Student: A phenylalanine on a helix sits at the center of this site on the single-stranded DNA-binding protein of Bacillus phage PZA. The target sequence is: MENTNIVKATFDTETLEGQIKIFNAQTGGGQSFKNLPDGTIIEATAIAQYKQVSDTYGDAKEETVTTIFAADGSLYSAISKTVAEAASDLIDLVTRHKLETFKVKVVQGTSSKGNVFFSLQLSL

The starting nanobody is: EVQLVESGGGLVQPGRSLTLSCAASGFTISDFLMGWYRQAPGKQRELVAAIGEDDTYAADSVKGRFTISRDNAKNSIYLQMNSLRPEDTALYYCAALDPVTVKSYWGQGTQVTVSS

Here is the predicted structure of the unmutated complex.
Amino acid sequence: MENTNIVKATFDTETLEGQIKIFNAQTGGGQSFKNLPDGTIIEATAIAQYKQVSDTYGDAKEETVTTIFAADGSLYSAISKTVAEAASDLIDLVTRHKLETFKVKVVQGTSSKGNVFFSLQLSL
Amino acid sequence: EVQLVESGGGLVQPGRSLTLSCAASGFTISDFLMGWYRQAPGKQRELVAAIGEDDTYAADSVKGRFTISRDNAKNSIYLQMNSLRPEDTALYYCAALDPVTVKSYWGQGTQVTVSS
């Protein structure tokens, strides 16, 4: 019964444990996906997507943050649209199949204009 | 304007007790997840304790020794630290998460030093 900017998560975000995960994601202790080489495998226990609103003199900007919670305690985050779209699909798969741990592959690609972008795949 | 102001840090001997306080303004703490983080030199910031609507959390390293509490009338949270050890030496931060906007707020920290 709570209004929140949580878009999706593989865990219950209304429990204390779920809220702590979100809190830790915001502490800045995590790494950006941009620091990871193409093909990096993350052993993950959770993924969350949540919206952040930043405001500068009357202009609110809303961005979707994707955070991967690794089994070793590391956090990886990004605000990229392609990461957010891929993460949405992964959350659905993980949730549907009730996976408690799963492997996430960081994928780096090049757009038609030659720009580097990042995405995510569920790995076997 | 949201502000979190910690107080109560200091130098104490091992085995002694200390109470940290965090006064909040600009929001109502009962609507937020409130917590204490600490950061020792050369270490990553870690969650020490958190208090939600109906329950609390304490890290294994402090469980049984540290207790978080909340006073909604004073818009404040506290960390009672008993049986202090040298490894509890750190900068302690009060932190708040707004579960609706998913925005976090941080104090400037209060230093706790446990040594002979």
């Amino acid at each position: 019964m709570e209004n929140t900017n949580i878009v999706k998560a593989t865990f219950d975000t209304e429990t204390l444990e779920g809220q702590i995960k979100i809190f830790n994601a915001q502490t800045g202790g995590g790494q950006s996906f941009k620091n990871l080489p193409d093909g990096t495998i993350i052993e993950a226990t959770a993924i969350a997507q949540y919206k952040q609103v930043s405001d500068t003199y009357g202009d609110a900007k809303e961005e979707t943050v994707t955070t991967i919670f690794a089994a070793d305690g590391s956090l990886y985050s990004a605000i990229s649209k392609t990461v957010a779209e891929a993460a949405s699909d992964l959350i659905d798969l993980v949730t549907r199949h009730k996976l408690e741990t799963f492997k996430v592959k960081v994928v780096q690609g090049t757009s038609s204009k030659g720009n580097v972008f990042f995405s995510l795949q569920l790995s076997l | 304007e949201v502000q979190l102001v910690e107080s109560g840090g200091g130098l104490v001997q091992p085995g002694r007790s200390l109470t940290l306080s965090c006064a909040a303004s600009g929001f109502t703490i009962s609507d937020f997840l409130m917590g204490w983080y600490r950061q020792a030199p050369g270490k990553q910031r870690e969650l020490v304790a958190a208090i939600g609507e109906d329950d609390t959390y304490a890290a294994d390293s402090v469980k049984g020794r540290f207790t978080i509490s909340r006073d909604n009338a004073k818009n404040s949270i506290y960390l009672q630290m008993n049986s202090l050890r040298p490894e509890d030496t750190a900068l302690y931060y009060c932190a708040a998460l707004d579960p609706v906007t998913v925005k976090s707020y941080w104090g400037q920290g209060t230093q706790v030093t446990v040594s002979s």

Tutor: That is target Phe23, numbering each chain sequentially. The binder's framework and CDR loops cover its helix, and CDR3 also reaches the target's N-terminal loop. All structures and binding effects here are computed, with no experimental test.

Student: Call the best design so far the template. Binder Leu97 touches target Ile22 and Phe23, while Ser104 touches Phe23 and hydrogen-bonds to Gln26. What's the verdict on Leu97Val with Ser104His?

Tutor: Unfavorable: much weaker predicted binding. This candidate has no reliable placement, so contacts cannot explain why.

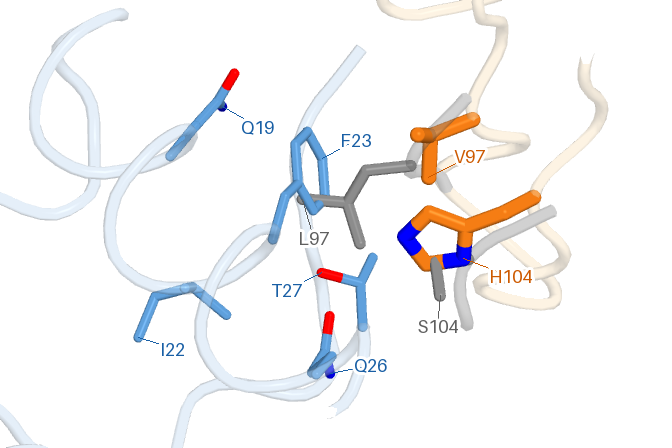
Leu97Val and Ser104His near target Phe23 and Gln26, with old side chains gray, new ones orange and target residues blue. These views use one predicted model apiece and draw its polar contacts as dashes; the description keeps to bonds found in a majority of the models.

Student: At those same positions, do Leu97Gly and Ser104Gln impair binding?

Tutor: No, predicted binding improves slightly, making this the template. Gly97 only grazes target Phe23, but Gln104 lies against Phe23 and Gln26 and hydrogen-bonds to the Phe23 backbone. Binder Trp106 also reaches Phe23, so removing leucine may let neighbors settle around the ring.

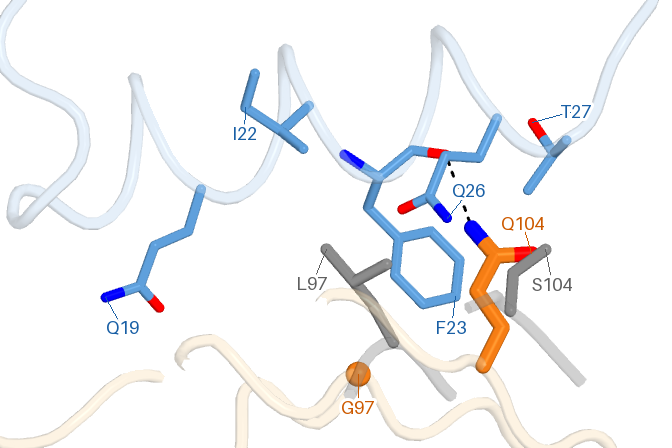
Ser104Gln and Leu97Gly near target Ile22, Phe23 and Gln26.

Student: Binder Val100 now touches target Glu2 and Asn3. How does Val100Arg with Gln104Ser rank against the template?

Tutor: The template is predicted to bind more strongly. Arg100 makes a backbone hydrogen bond to target Thr4, while Ser104 touches Phe23 without glutamine's hydrogen bond. Either change could be responsible.

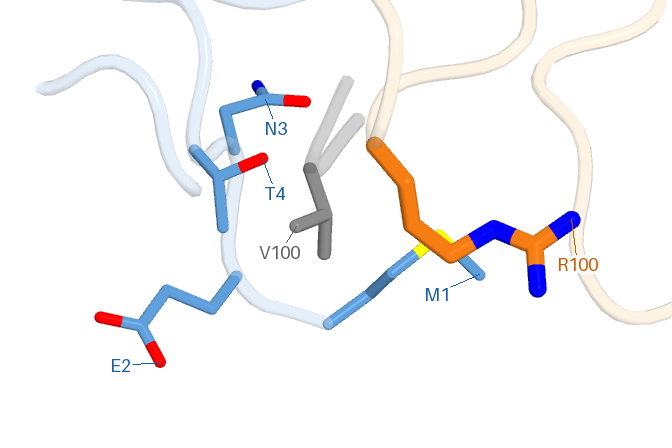
Val100Arg near target Met1 through Thr4.

Student: What's the verdict on Val100Tyr alone?

Tutor: Indifferent: no real predicted difference, so valine stays. Tyrosine merely brushes target Thr4 and Asn5, and binder Thr101 moves its backbone bonding from Asn5 to Thr4, perhaps an even trade.

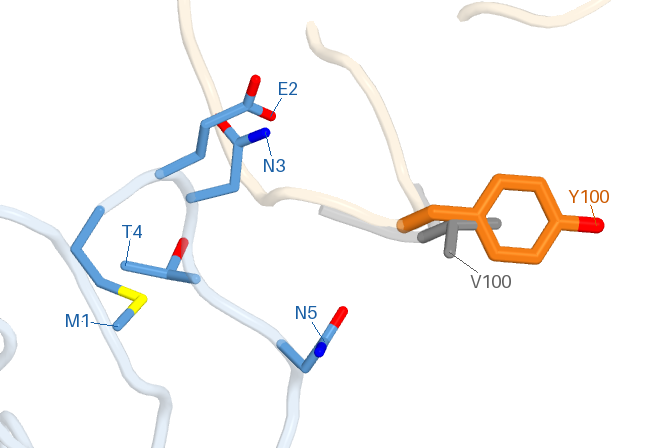
Val100Tyr near target Thr4 and Asn5.

Student: Binder Phe32 and Ala58 lack steady target contacts, while Gln104 meets target Phe23 and Gln26. Do Phe32Tyr, Ala58Ser and Gln104Ser impair binding?

Tutor: No, predicted binding improves, and all three enter the template. Ser104 touches target Phe23, binder Val100 gains a backbone bond to Thr4, and Val102 reaches target Tyr50. Tyr32 and Ser58 still lack steady contacts, so any contribution from them is probably indirect.

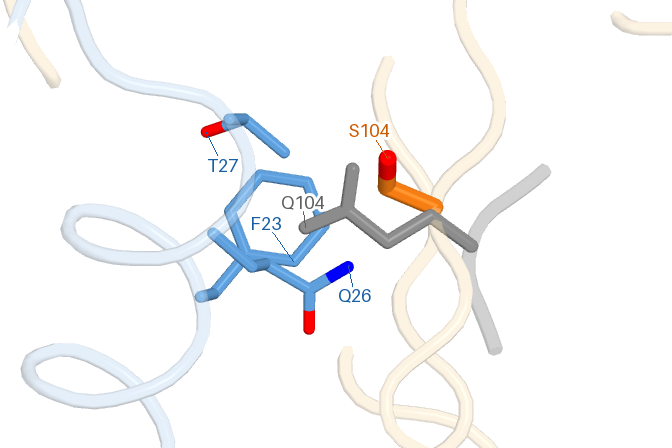
Gln104Ser near target Phe23, Gln26 and Thr27.

Student: Binder Gly52 and Thr56 graze target Leu16, and Val100 bonds through its backbone to Thr4 and Asn5. Rank Gly52Leu, Thr56Ile and Val100Arg together against the template.

Tutor: The template is far ahead in predicted binding, and the candidate finds no dependable pose. Crowding near target Leu16 is possible, though arginine also appears in an earlier losing candidate.

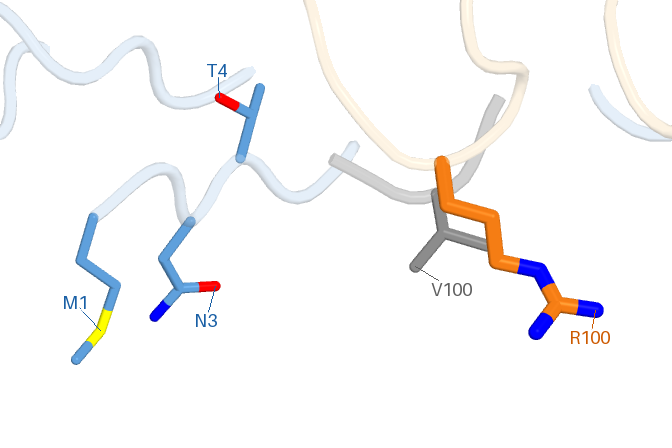
Val100Arg near target Met1, Asn3 and Thr4.

Student: Binder Val102 nestles among target Asn5, Ile22, Gln26 and Tyr50. What's the verdict on Val102Asn?

Tutor: Unfavorable: weaker predicted binding. Asparagine hydrogen-bonds to target Asn3 and Gln26 but leaves Ile22 and Tyr50. Polar bonds apparently cannot replace that hydrophobic packing.

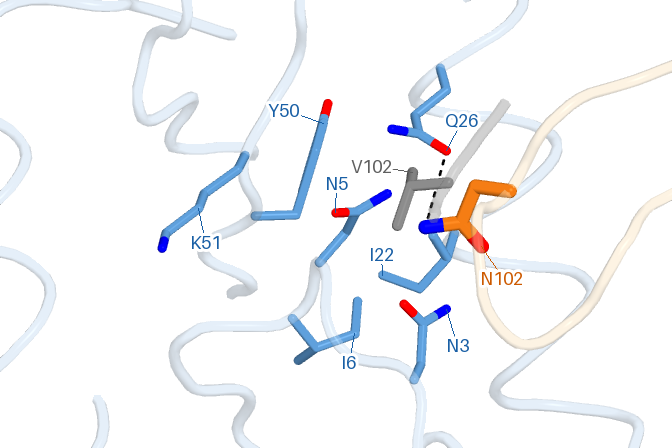
Val102Asn near target Asn3, Ile22, Gln26 and Tyr50.

Student: Binder Gly52 grazes target Leu16, Ala96 grazes Phe23, and Pro99 rests on Gln19. Do Gly52Tyr, Ala96Leu and Pro99Ser impair binding?

Tutor: Yes, predicted binding falls sharply. Yet Tyr52 spreads over target Glu14 through Leu16, and Ser99 hydrogen-bonds to Gln19. Binder Val100 loses Thr4 and Trp106 loses Thr27, so added bulk or the loss of proline's rigidity may disturb CDR3.

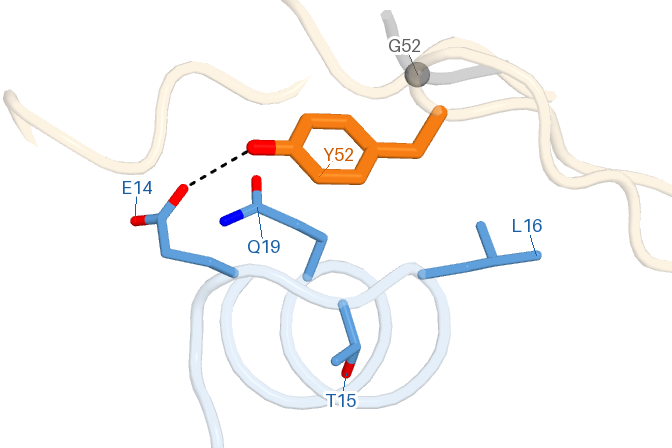
Gly52Tyr near target Glu14, Thr15, Leu16 and Gln19.

Student: Binder Thr101 makes a backbone hydrogen bond to target Asn5. Which binds more strongly, Thr101Ser or the template?

Tutor: The template, by a wide predicted margin. No trustworthy pose emerges to explain it. Only a methyl group is removed, so threonine's branching may help shape the loop.

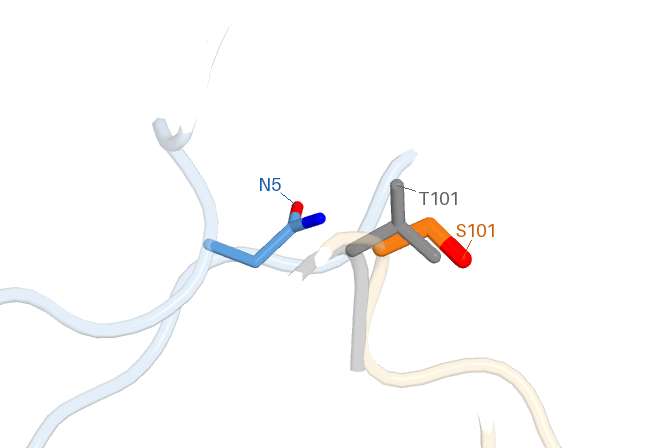
Thr101Ser near target Asn5.

Student: Back to binder Val102, against target Ile22 and Tyr50. What's the verdict on Val102Leu?

Tutor: Favorable: slightly stronger predicted binding, and leucine joins the template. It keeps target Asn5, Ile22, Tyr50 and the backbone bond to Gln26, and adds Ile6. The longer nonpolar chain probably fills this pocket better.

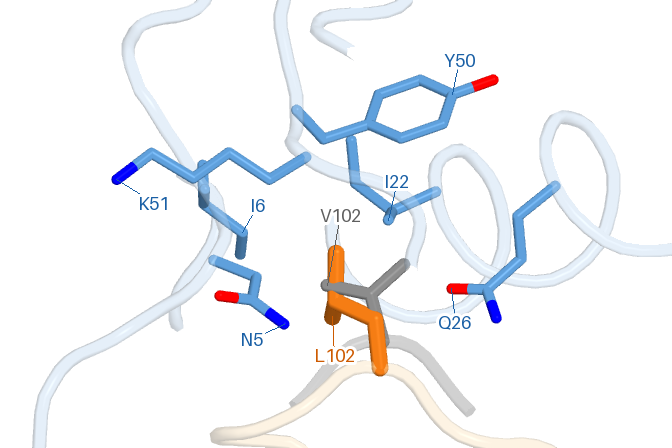
Val102Leu near target Ile6, Ile22 and Tyr50.

Student: Binder Gly97 skims target Phe23, and Leu102 occupies that pocket. Do Gly97Phe and Leu102Val impair binding?

Tutor: Yes, modeled binding weakens. Phe97 contacts target Ile22, Phe23 and Gln26, but binder Leu33 loses Phe23, and Val102 loses Ile6 and Ile22. The new ring may displace existing packing.

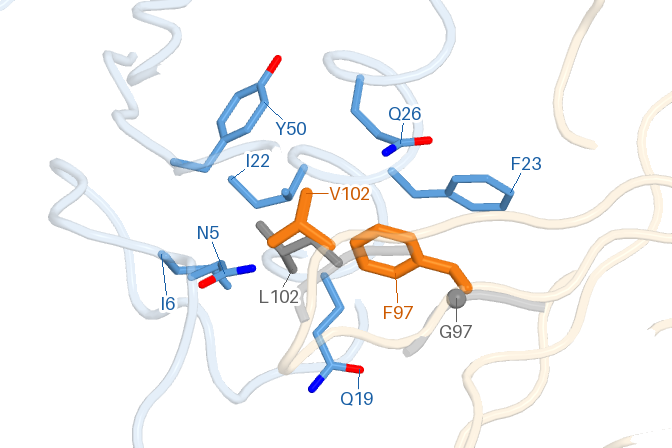
Leu102Val and Gly97Phe near target Ile22, Phe23 and Tyr50.

Student: Take those positions plus binder Val100, which lies along target Thr4 and Asn5. How does Gly97Ile with Val100Lys and Leu102Ser rank?

Tutor: The template is expected to bind far more strongly. The candidate's placement is uncertain. Serine would plausibly leave the pocket underfilled, but no change is isolated.

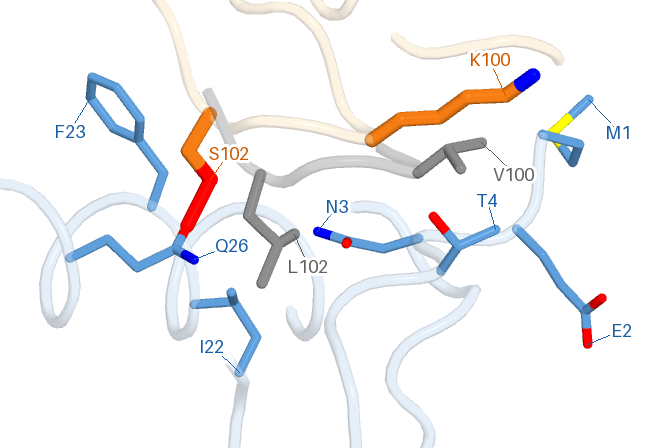
Leu102Ser and Val100Lys near target Thr4, Ile22 and Gln26.

Student: Binder Val100 touches target Thr4 and pairs backbones with Asn5. What's the verdict on Val100Asn?

Tutor: Unfavorable: weaker computed binding. Asparagine touches target Met1 and retains a backbone bond to Asn5, while binder Leu102 loses Ile6 and Tyr50. The change seems to loosen packing farther along the loop.

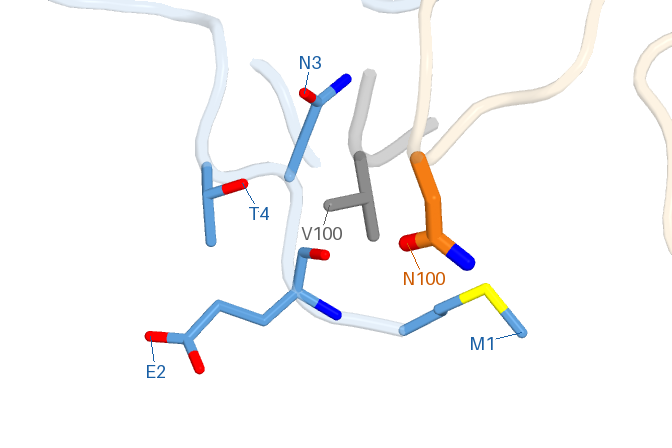
Val100Asn near target Met1 through Thr4.

Student: With binder Val100 on target Thr4 and Leu102 in the pocket, do Val100His and Leu102Tyr impair binding?

Tutor: Yes, severely in the prediction. His100 hardly reaches Thr4, and Tyr102 meets target Phe23 but not Tyr50. The pose shifts, taking binder Tyr37 and Ala95 off Phe23. Tyrosine may be too large here.

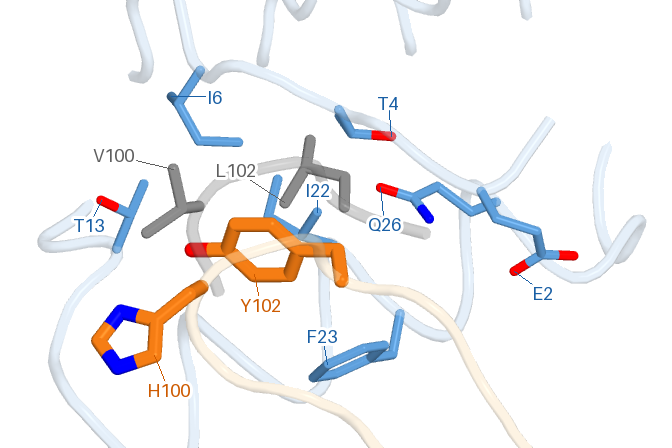
Leu102Tyr and Val100His near target Thr4, Ile6 and Phe23.

Student: Binder Ile29 has no steady target contact, unlike Leu102 in its pocket. Rank Ile29Val with Leu102Val against the template.

Tutor: The template's predicted binding is much stronger. Val102 loses target Tyr50, and binder Val100 switches backbone pairing from Asn5 to Thr4. Since valine and leucine at 102 differ only slightly on their own, Ile29Val may matter indirectly.

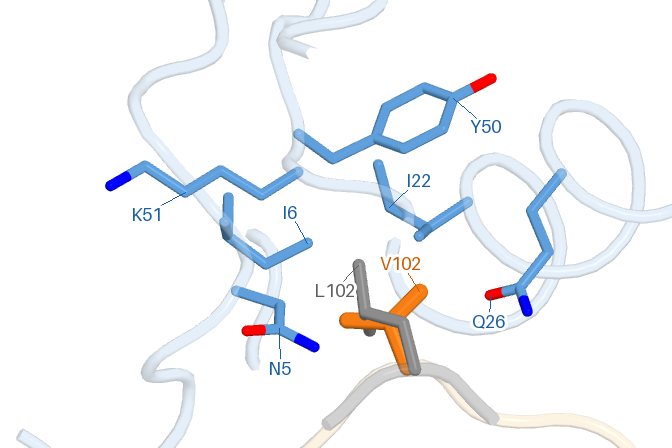
Leu102Val near target Ile6, Ile22 and Tyr50.

Student: Binder Pro99 now brushes target Thr4, Ile6 and Gln19, Gly97 skims Phe23, and Leu102 holds the pocket. What's the verdict on Gly97Asp, Pro99Ile and Leu102Val?

Tutor: Unfavorable: far weaker predicted binding. Asp97 touches target Phe23 and bonds to Gln26, and Ile99 meets Ile22, but binder Trp106 loses Phe23. Both placing a charge against the ring and removing proline could be costly.

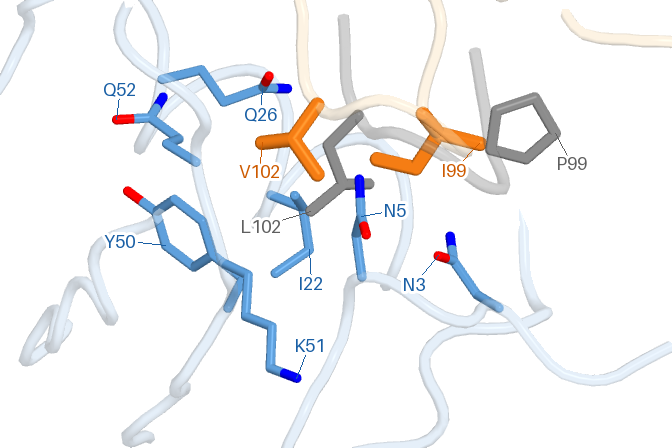
Leu102Val and Pro99Ile near target Asn3, Ile22 and Tyr50.

Student: Binder Thr56 grazes target Leu16, Tyr57 rests on Ile20, and Leu102 reaches Ile6 and Tyr50. Do Thr56Val, Tyr57Met and Leu102Val impair binding?

Tutor: Yes, predicted binding drops. Val56 still grazes target Leu16, and Met57 spans Leu16, Glu17 and Ile20, but Val102 loses Ile6 and Tyr50. The broader helix contact apparently does not compensate.

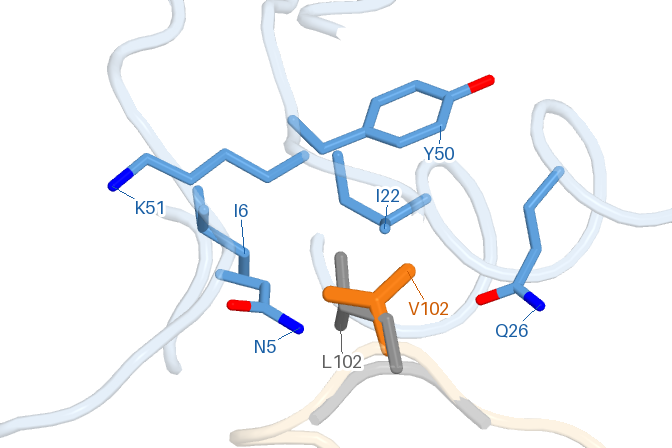
Leu102Val near target Ile6, Gln26 and Tyr50.

Student: Binder Ala50 sits against target Ile20, Asp55 touches Leu16, and Ala96 grazes Phe23. How does Ala50Tyr with Asp55Trp and Ala96Met rank?

Tutor: The template is predicted to bind far better, and no convincing complex forms. All three side chains grow, which suggests crowding against the helix.

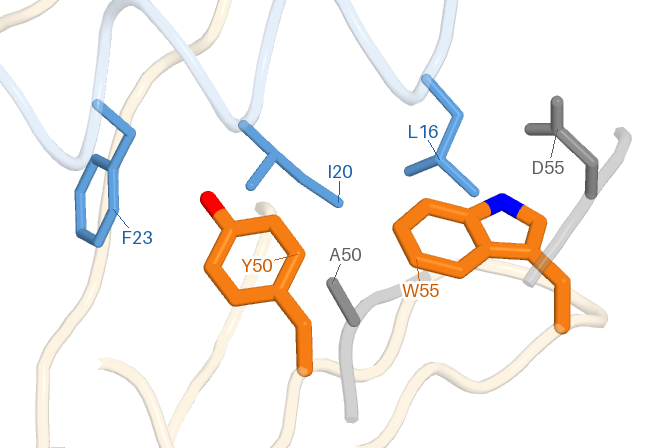
Ala50Tyr and Asp55Trp near target Leu16, Ile20 and Phe23.

Student: Binder Leu102 contacts target Asn5, Ile6, Ile22 and Tyr50. What's the verdict on Leu102His?

Tutor: Unfavorable: much weaker predicted binding. Histidine hydrogen-bonds to target Gln26 but loses Tyr50, and binder Ala95 leaves Phe23. As with asparagine, a polar group seems poorly suited to this pocket.

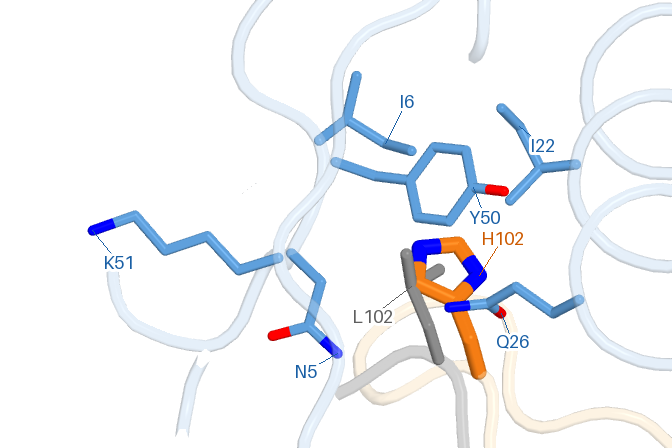
Leu102His near target Ile22, Gln26 and Tyr50.

Student: Which design comes out best overall?

Tutor: The one carrying Phe32Tyr, Ala58Ser, Leu97Gly and Val102Leu. It is predicted to bind far better than the start, with moderate confidence in its interface. Its sequence is: EVQLVESGGGLVQPGRSLTLSCAASGFTISDYLMGWYRQAPGKQRELVAAIGEDDTYSADSVKGRFTISRDNAKNSIYLQMNSLRPEDTALYYCAAGDPVTLKSYWGQGTQVTVSS

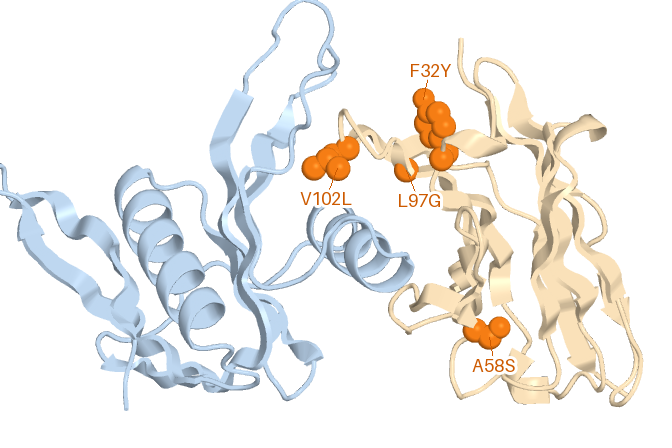
The final complex, target pale blue and binder pale orange, with side chains that differ from the start as orange spheres.

Student: So what does this target want from a binder?

Tutor: The predictions favor nonpolar and aromatic cover for its helix. Binder Leu33, Tyr37, Ala95 and Trp106, joined by Ser104, surround target Phe23, while binder Leu33, Leu47, Ala50 and Tyr57 cover target Ile20. In CDR3, they favor leucine at 102 for the pocket lined by target Ile6, Ile22 and Tyr50, with threonine at 101 and valine at 100 supplying backbone bonds to Asn5. Tyrosine is tolerated at 100. Glycine at 97 and proline at 99 are also favored, though only combined changes support them.

They disfavor polar residues at binder position 102, serine at 101, asparagine at 100, and combinations that add bulk along the helix, where new contacts can come at the expense of existing ones.